Mutations in a minibinder against a Bacillota N-acetyltransferase domain-containing protein

The target is an N-acetyltransferase domain-containing protein from Bacillota.

Target sequence: MVDPKKMKLEIIQASTLDLLRINIALTKYDHYNKAIQSPQSLGKDTGEHFVYIDTVDQKSLGYLKLMKTNLTGTCWLQSFLILPDYIGQGFGRQFFYDFCRDYIQARHYNRIYLTCHLDNTPAILFWSSLGFHKYNDIENVMPVYEKAAYDLYYLDL

Starting binder sequence: MLTEKEKEENRELFENFIDVLMKAVDKLEEKGIKNISEEAFEIFKEALKFLKENYEKTNDKDEVKAYIERLEKLIKILEQ

Computed backbone of the complex, before any changes:
Amino acid sequence: MVDPKKMKLEIIQASTLDLLRINIALTKYDHYNKAIQSPQSLGKDTGEHFVYIDTVDQKSLGYLKLMKTNLTGTCWLQSFLILPDYIGQGFGRQFFYDFCRDYIQARHYNRIYLTCHLDNTPAILFWSSLGFHKYNDIENVMPVYEKAAYDLYYLDL
Amino acid sequence: MLTEKEKEENRELFENFIDVLMKAVDKLEEKGIKNISEEAFEIFKEALKFLKENYEKTNDKDEVKAYIERLEKLIKILEQ
Repeated sequence: MVDPKKMKLEIIQASTLDLLRINIALTKYDHYNKAIQSPQSLGKDTGEHFVYIDTVDQKSLGYLKLMKTNLTGTCWLQSFLILPDYIGQGFGRQFFYDFCRDYIQARHYNRIYLTCHLDNTPAILFWSSLGFHKYNDIENVMPVYEKAAYDLYYLDL
Repeated sequence: MLTEKEKEENRELFENFIDVLMKAVDKLEEKGIKNISEEAFEIFKEALKFLKENYEKTNDKDEVKAYIERLEKLIKILEQ
């Protein structure tokens, strides 16, 4: 990384072309499991899609998908990722922090839910470092279980 | 070496890519293909290359072949 301090990072709603760029970048790697949650629904009309973009060079660094839940004041962070070229440089934490400041606070959400695969230790550590806790009572929050492959996590805001 | 889980995840990503790509092609055709930006044209060319390289990863090979042919025809028109 030559000069990351010259970047101007912003979150914008993803265009169709932004989503296409993200998909192409993700598939250039043989095995990319840095997606924090399931990658399905990229580009589907079932939520809000955002990209983390450097406005200086117009390069996308990351992507997230936000869903509403059936619980007032809560939201579902269905997808969250940093592109491989930017992993390990603190951009994931910065992206999440900027998203909370720019969107979560403005929308008055008081809790974020997400799921994380049991085998995805890097993601579990990442979310734990941001203050997420494992939710021990998964019933009635989300129908997101199949053979205990995932745990539900939450962050109170 | 990819695990079976990783193979399935890659297949899901490829299928999502196709869905987004076809929506983008549909929108371009609605607006008139000559209105394409240079940036979008380069992305469609990259997308075609990617489809051809990853054709074998899908269970719906005949469908993907049809998408490749549709995109090839579109790009050929635009290169004129």

All structures and effects on binding described here are computed predictions rather than measurements.

1. N10D in helix 1 and E46D in helix 2 give a predicted poorer binder than the starting design, which remains the current lead. One adds a negative charge and the other shortens an acidic side chain, but neither design docks reliably enough for contacts to explain the loss.

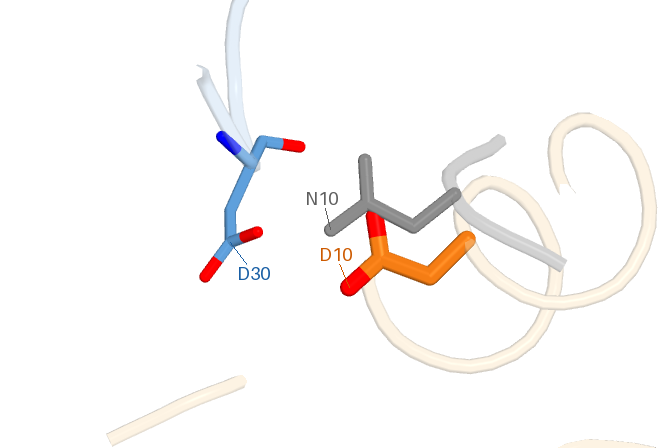
Binder mutation N10D near target D30, with the old side chain in gray, the new one in orange and target residues in blue. The close-ups each come from a single predicted structure, whose polar contacts are dashed; only those that persist from model to model count as bonds in the text.

2. The binder with K5E and L21Q, both in helix 1, is a weaker predicted hit than the current lead. A charge is reversed and a hydrophobic side chain becomes polar, while the binding mode stays uncertain.

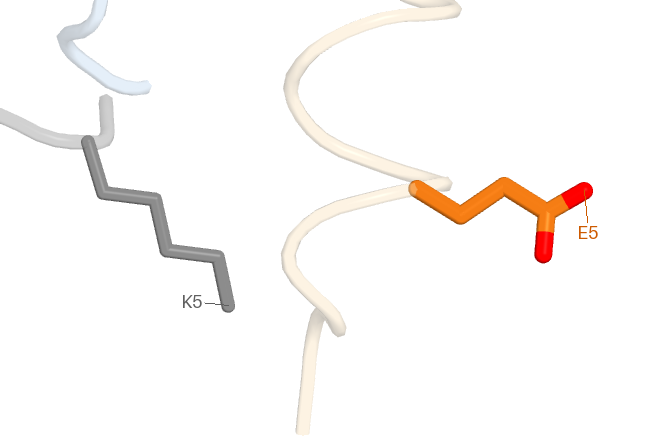
Binder mutation K5E, with the old binder laid onto the new pose and no target residue close enough to draw.

3. Judged against the current lead, the mutant with E6M and N10D in helix 1 and E46K in helix 2 has a looser modelled hold on the target. Every mutation alters charge, but there is no dependable complex from which to tell which matters.

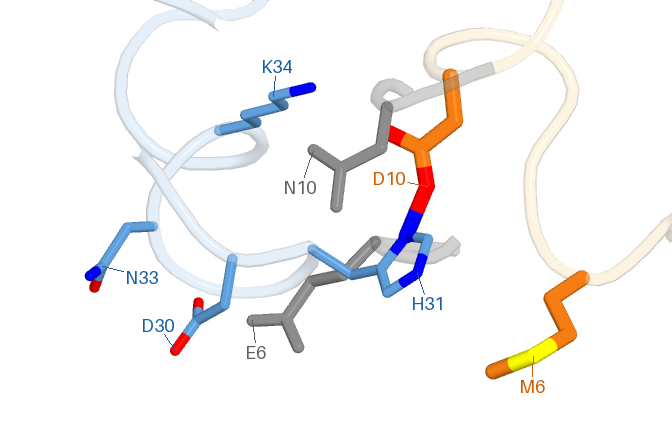
Binder mutations N10D and E6M, with target D30, H31, N33 and K34.

4. With E6L and A24S in helix 1, the binder's predicted grip is looser than before. One site becomes more hydrophobic and the other more polar, and the binder's placement remains unresolved.

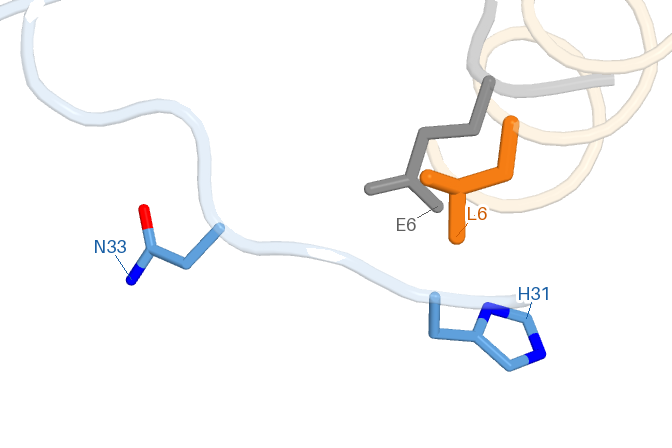
Binder mutation E6L, with target H31 and N33.

5. Relative to the current lead, N16V in helix 1 and E39Y in helix 2 are predicted to disfavor complex formation. An amide and an acid give way to less polar groups, again without a trustworthy interface to interpret.

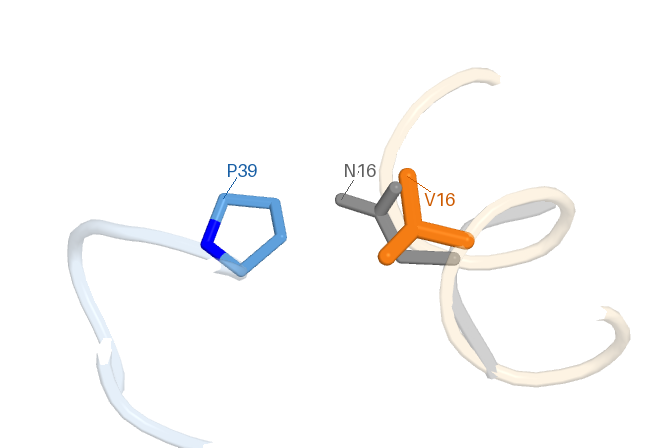
Binder mutation N16V near target P39, with the old binder laid onto the new pose.

6. Introducing L2T in a loop and E46S in helix 2 decreases the binder's computed affinity. Docking is too uncertain to show why, and the starting design stays the current lead.

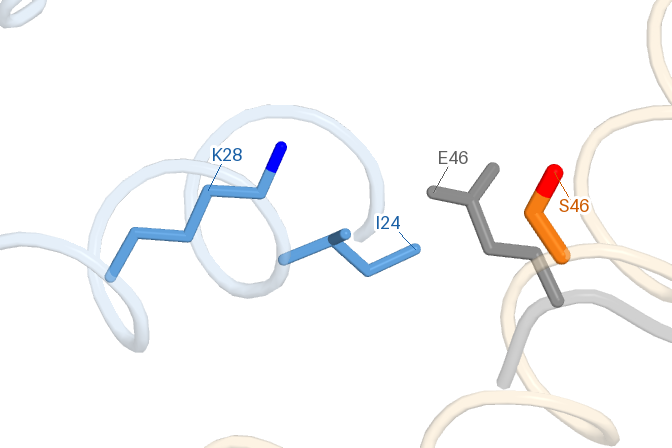
Binder mutation E46S, with target I24 and K28.

7. K27E in helix 1, with I43L and F44L in helix 2, gives a far better predicted binder than the current lead. A defined interface appears: binder E27 touches and hydrogen-bonds to target T16, while binder L43 rests against target R21 and I24. Binder L44 makes no consistent contact. Leucine branches farther from the backbone than isoleucine and may fit this helical surface better, although no mutation can be credited alone. All three are carried forward.

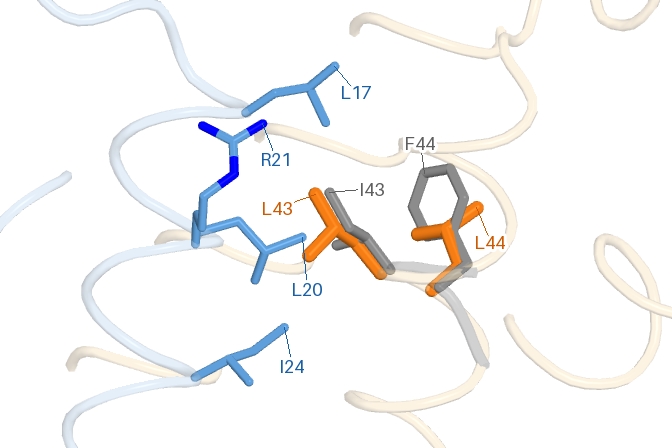
Binder mutations I43L and F44L, with target L17, L20, R21 and I24.

8. The binder with L13H and N16Y in helix 1 and E46S in helix 2 is a predicted hit comparable to the current lead. Binder residue 13 trades target P39 for N33, and binder residue 16 trades target S41 for N23, P39 and L42. Binder S46 still meets target I24, and binder F17 gains target L20. The exchanges may offset one another, and the mutations are not kept.

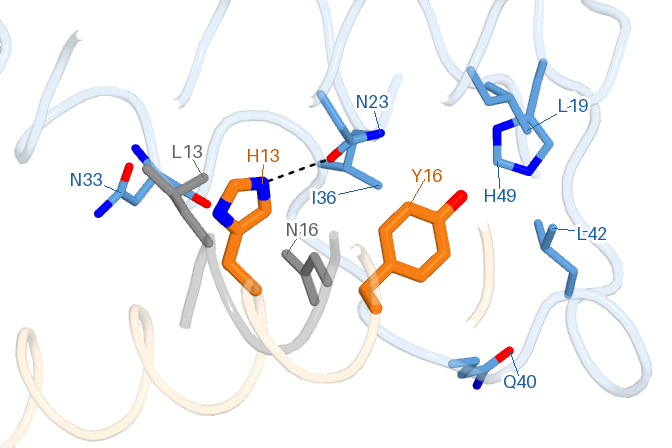
Binder mutations N16Y and L13H, with target residues including N23, N33, Q40 and L42.

9. Judged against the current lead, the mutant with L13F in helix 1 and F50L in helix 2 has a firmer modelled hold. Where binder L13 touched target P39, F13 spans target N23, L26, T27 and S38, suggesting that a broad ring suits this meeting of helix and loop. Binder L50 keeps the contact with target T27 and adds I24, so either mutation could contribute. Binder F17 also moves from target I24 to L20, and binder V20 gains target Q40. This mutant becomes the current lead.

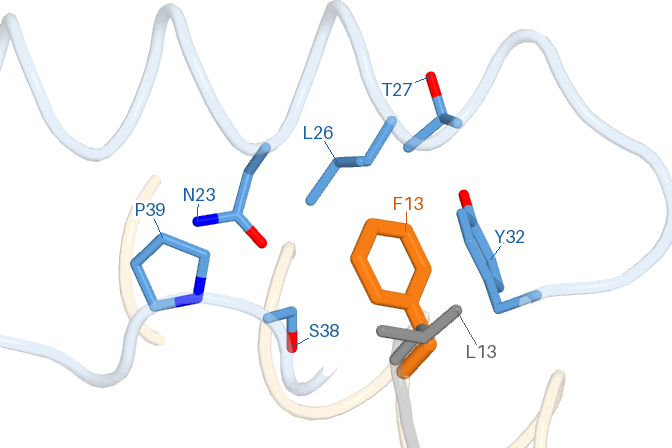
Binder mutation L13F, with target N23, L26, T27, Y32, S38 and P39.

10. With E9W in helix 1 and the reversion L44F in helix 2, the binder's predicted grip is tighter than before. Binder E9 only grazed target K34, whereas W9 lies against it and hydrogen-bonds to the backbone of target K34 and I36. Tryptophan offers both a flat surface and an NH donor, which plausibly suits this loop. Binder F44 reaches target L20, where L44 had no lasting partner. Elsewhere, binder K23 gains target L42 and binder L28 loses target L17. Both mutations are kept.

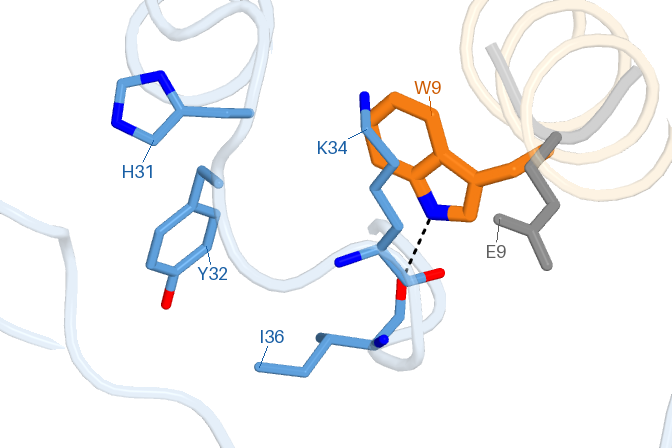
Binder mutation E9W, with target H31, Y32, K34 and I36.

11. Relative to the current lead, E6D and K23E in helix 1 are predicted to disfavor complex formation. The shorter binder D6 scarcely reaches target K34, against which E6 rested. Binder E23 keeps target T16 but exchanges packing against target L42 for hydrogen bonds to the backbone of L42 and G43. The new bonds apparently fail to make up for the lost packing, and both mutations are dropped.

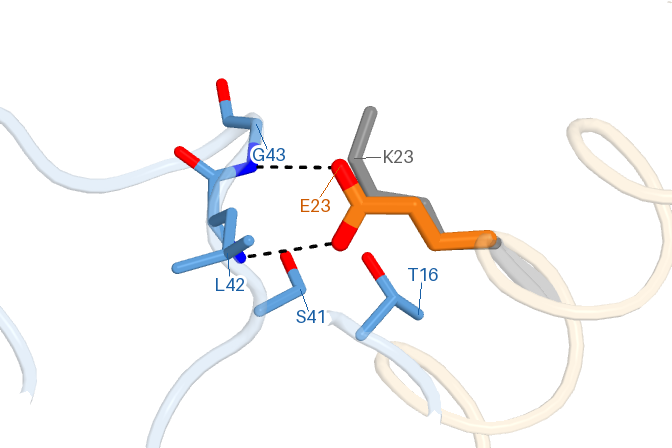
Binder mutation K23E, with target T16, S41, L42 and G43.

12. Introducing K23R in helix 1 and F44Y in helix 2 leaves the binder's computed affinity about unchanged. Binder R23 preserves the contacts with target T16 and L42 and adds a hydrogen bond to the latter's backbone. Binder Y44 meets target L20 as F44 did. Both sites seem to tolerate similar side chains, and the current lead stands.

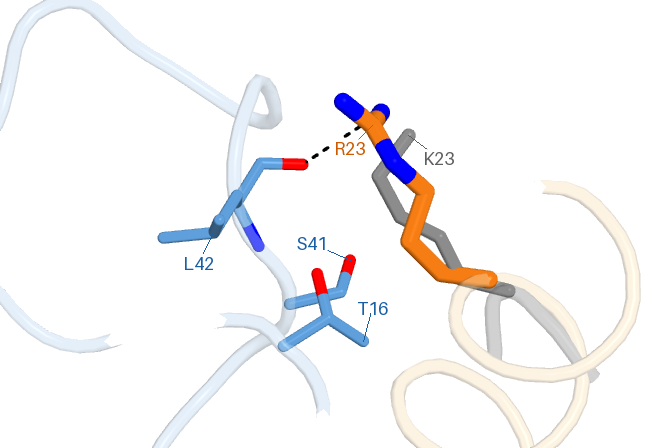
Binder mutation K23R, with target T16, S41 and L42.

13. F13S and E27L in helix 1 give a far poorer predicted binder than the current lead. Binder S13 gives up the ring's contacts with target L26, T27 and S38 and only brushes N23 and P39. Binder L27 still touches target T16, but its side chain cannot hydrogen-bond. Binder N16 also loses its bond to the target S38 backbone. Lost packing and lost polar contacts may both contribute, and the mutant is discarded.

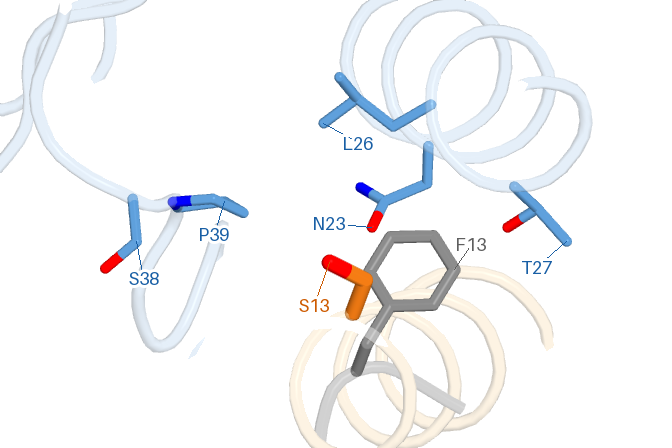
Binder mutation F13S, with target N23, L26, T27, S38 and P39.

14. The binder with K5V and E27P in helix 1 and N54R in helix 2 is a weaker predicted hit than the current lead. Binder positions 5 and 54 have no consistent target contact before or after, which points tentatively to position 27. Proline there loses all contact with target T16 and, lacking a backbone NH, may distort the helix. One turn away, binder K23 loses target T16 and L42. None of the mutations is kept.

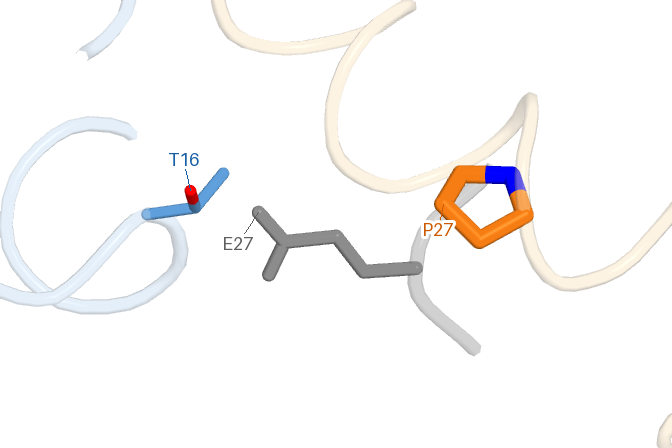
Binder mutation E27P, with target T16.

15. Judged against the current lead, the mutant with W9E in helix 1 and L43I in helix 2 has a much looser modelled hold. Both restore starting residues. Binder E9 loses tryptophan's contacts with target K34 and I36, and binder residue 43 shifts from target R21 and I24 to L17 and L20. The disruption appears to spread, as binder N16 loses its hydrogen bonds to target S38 and binder D19 its salt bridge to target K44. The current lead is retained.

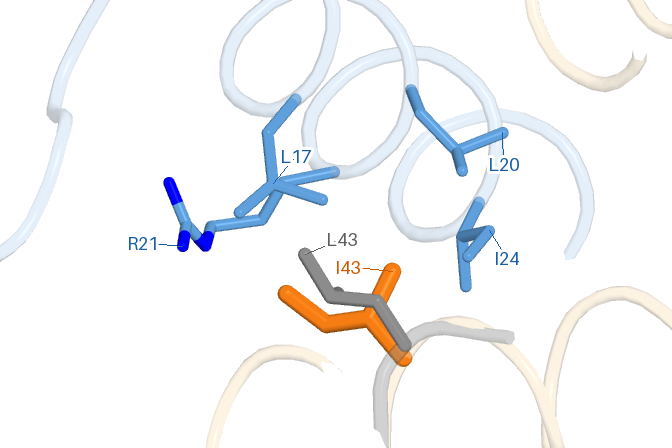
Binder mutation L43I, with target L17, L20, R21 and I24.

16. With W9Y and N16L in helix 1, the binder's predicted grip is much looser than before. The pose shifts, and binder Y9 lies against target P39 without tryptophan's bonds to the target K34 and I36 backbone. Binder N16 bonded to target S38 and touched P39 and Q40, whereas L16 merely touches target Q40 and S41. Packing alone seems a poor substitute for hydrogen bonds along this loop, and neither mutation is kept.

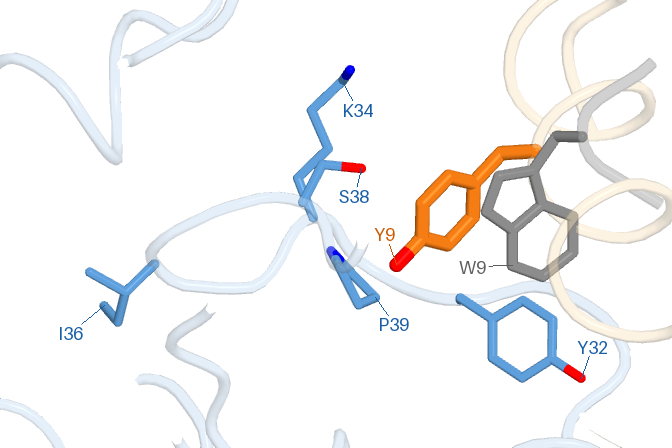
Binder mutation W9Y, with target Y32, K34, I36, S38 and P39.

17. Relative to the current lead, N16R and E27K in helix 1 are predicted to strongly disfavor complex formation. Binder R16 keeps target P39 and Q40 but loses the hydrogen bonds to S38, while binder K27 still touches and bonds to target T16. Binder F13 also loses target S38, and binder V20 loses target Q40 and S41. This suggests that arginine fits the loop poorly, although the charge reversal at binder position 27 may contribute. The current lead stands.

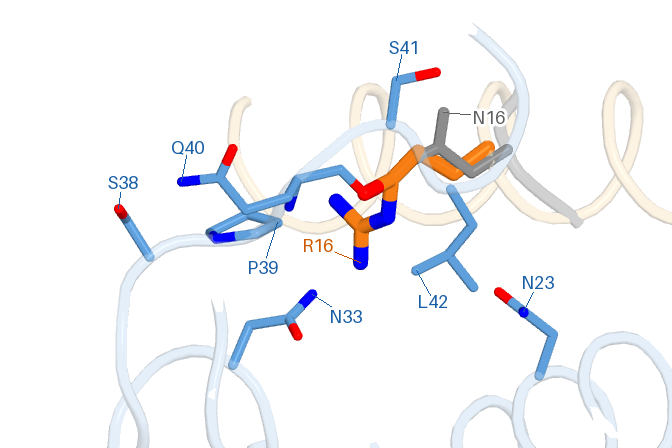
Binder mutation N16R, with target residues including S38, P39, Q40 and S41.

The best design overall is mutant 10, which carries E9W, L13F, K27E, I43L and F50L. It has a confidently modelled interface and is predicted to bind far better than the starting design.

Final binder sequence: MLTEKEKEWNREFFENFIDVLMKAVDELEEKGIKNISEEAFELFKEALKLLKENYEKTNDKDEVKAYIERLEKLIKILEQ

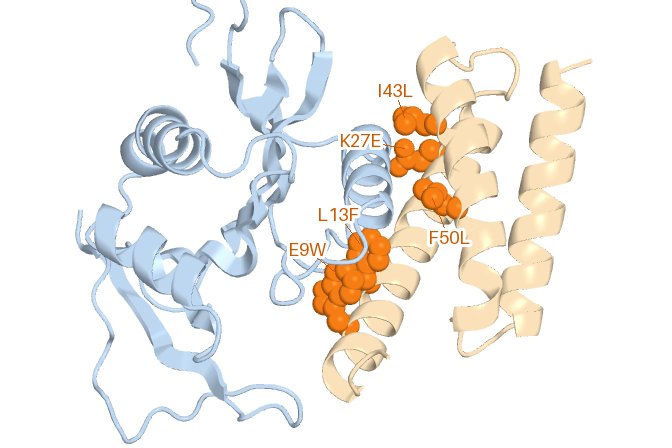
The whole final complex, with the target in pale blue, the binder in pale orange and side chains that differ from the start as orange spheres.

The predictions favor a binder whose first helix follows the target loop from K34 to K44. They favor tryptophan at binder position 9 for backbone hydrogen bonds, phenylalanine at 13 to cover target L26, T27 and S38, and asparagine at 16 to bond with target S38. Binder position 23 suits a long basic side chain beside target L42, and binder position 27 a hydrogen-bonding one, preferably glutamate, beside target T16.

Against the target helix, the models favor hydrophobic side chains: leucines at binder positions 43 and 50 around target I24, and phenylalanine or tyrosine at binder position 44 against target L20. Binder D19, E39 and E46 add salt bridges to target K44, R21 and K28, respectively.

In this binder, the predictions argue against glutamate or tyrosine at 9, serine at 13, leucine or arginine at 16, glutamate at 23, leucine or proline at 27, and isoleucine at 43. Because every mutant combines mutations, each of these preferences is an inference.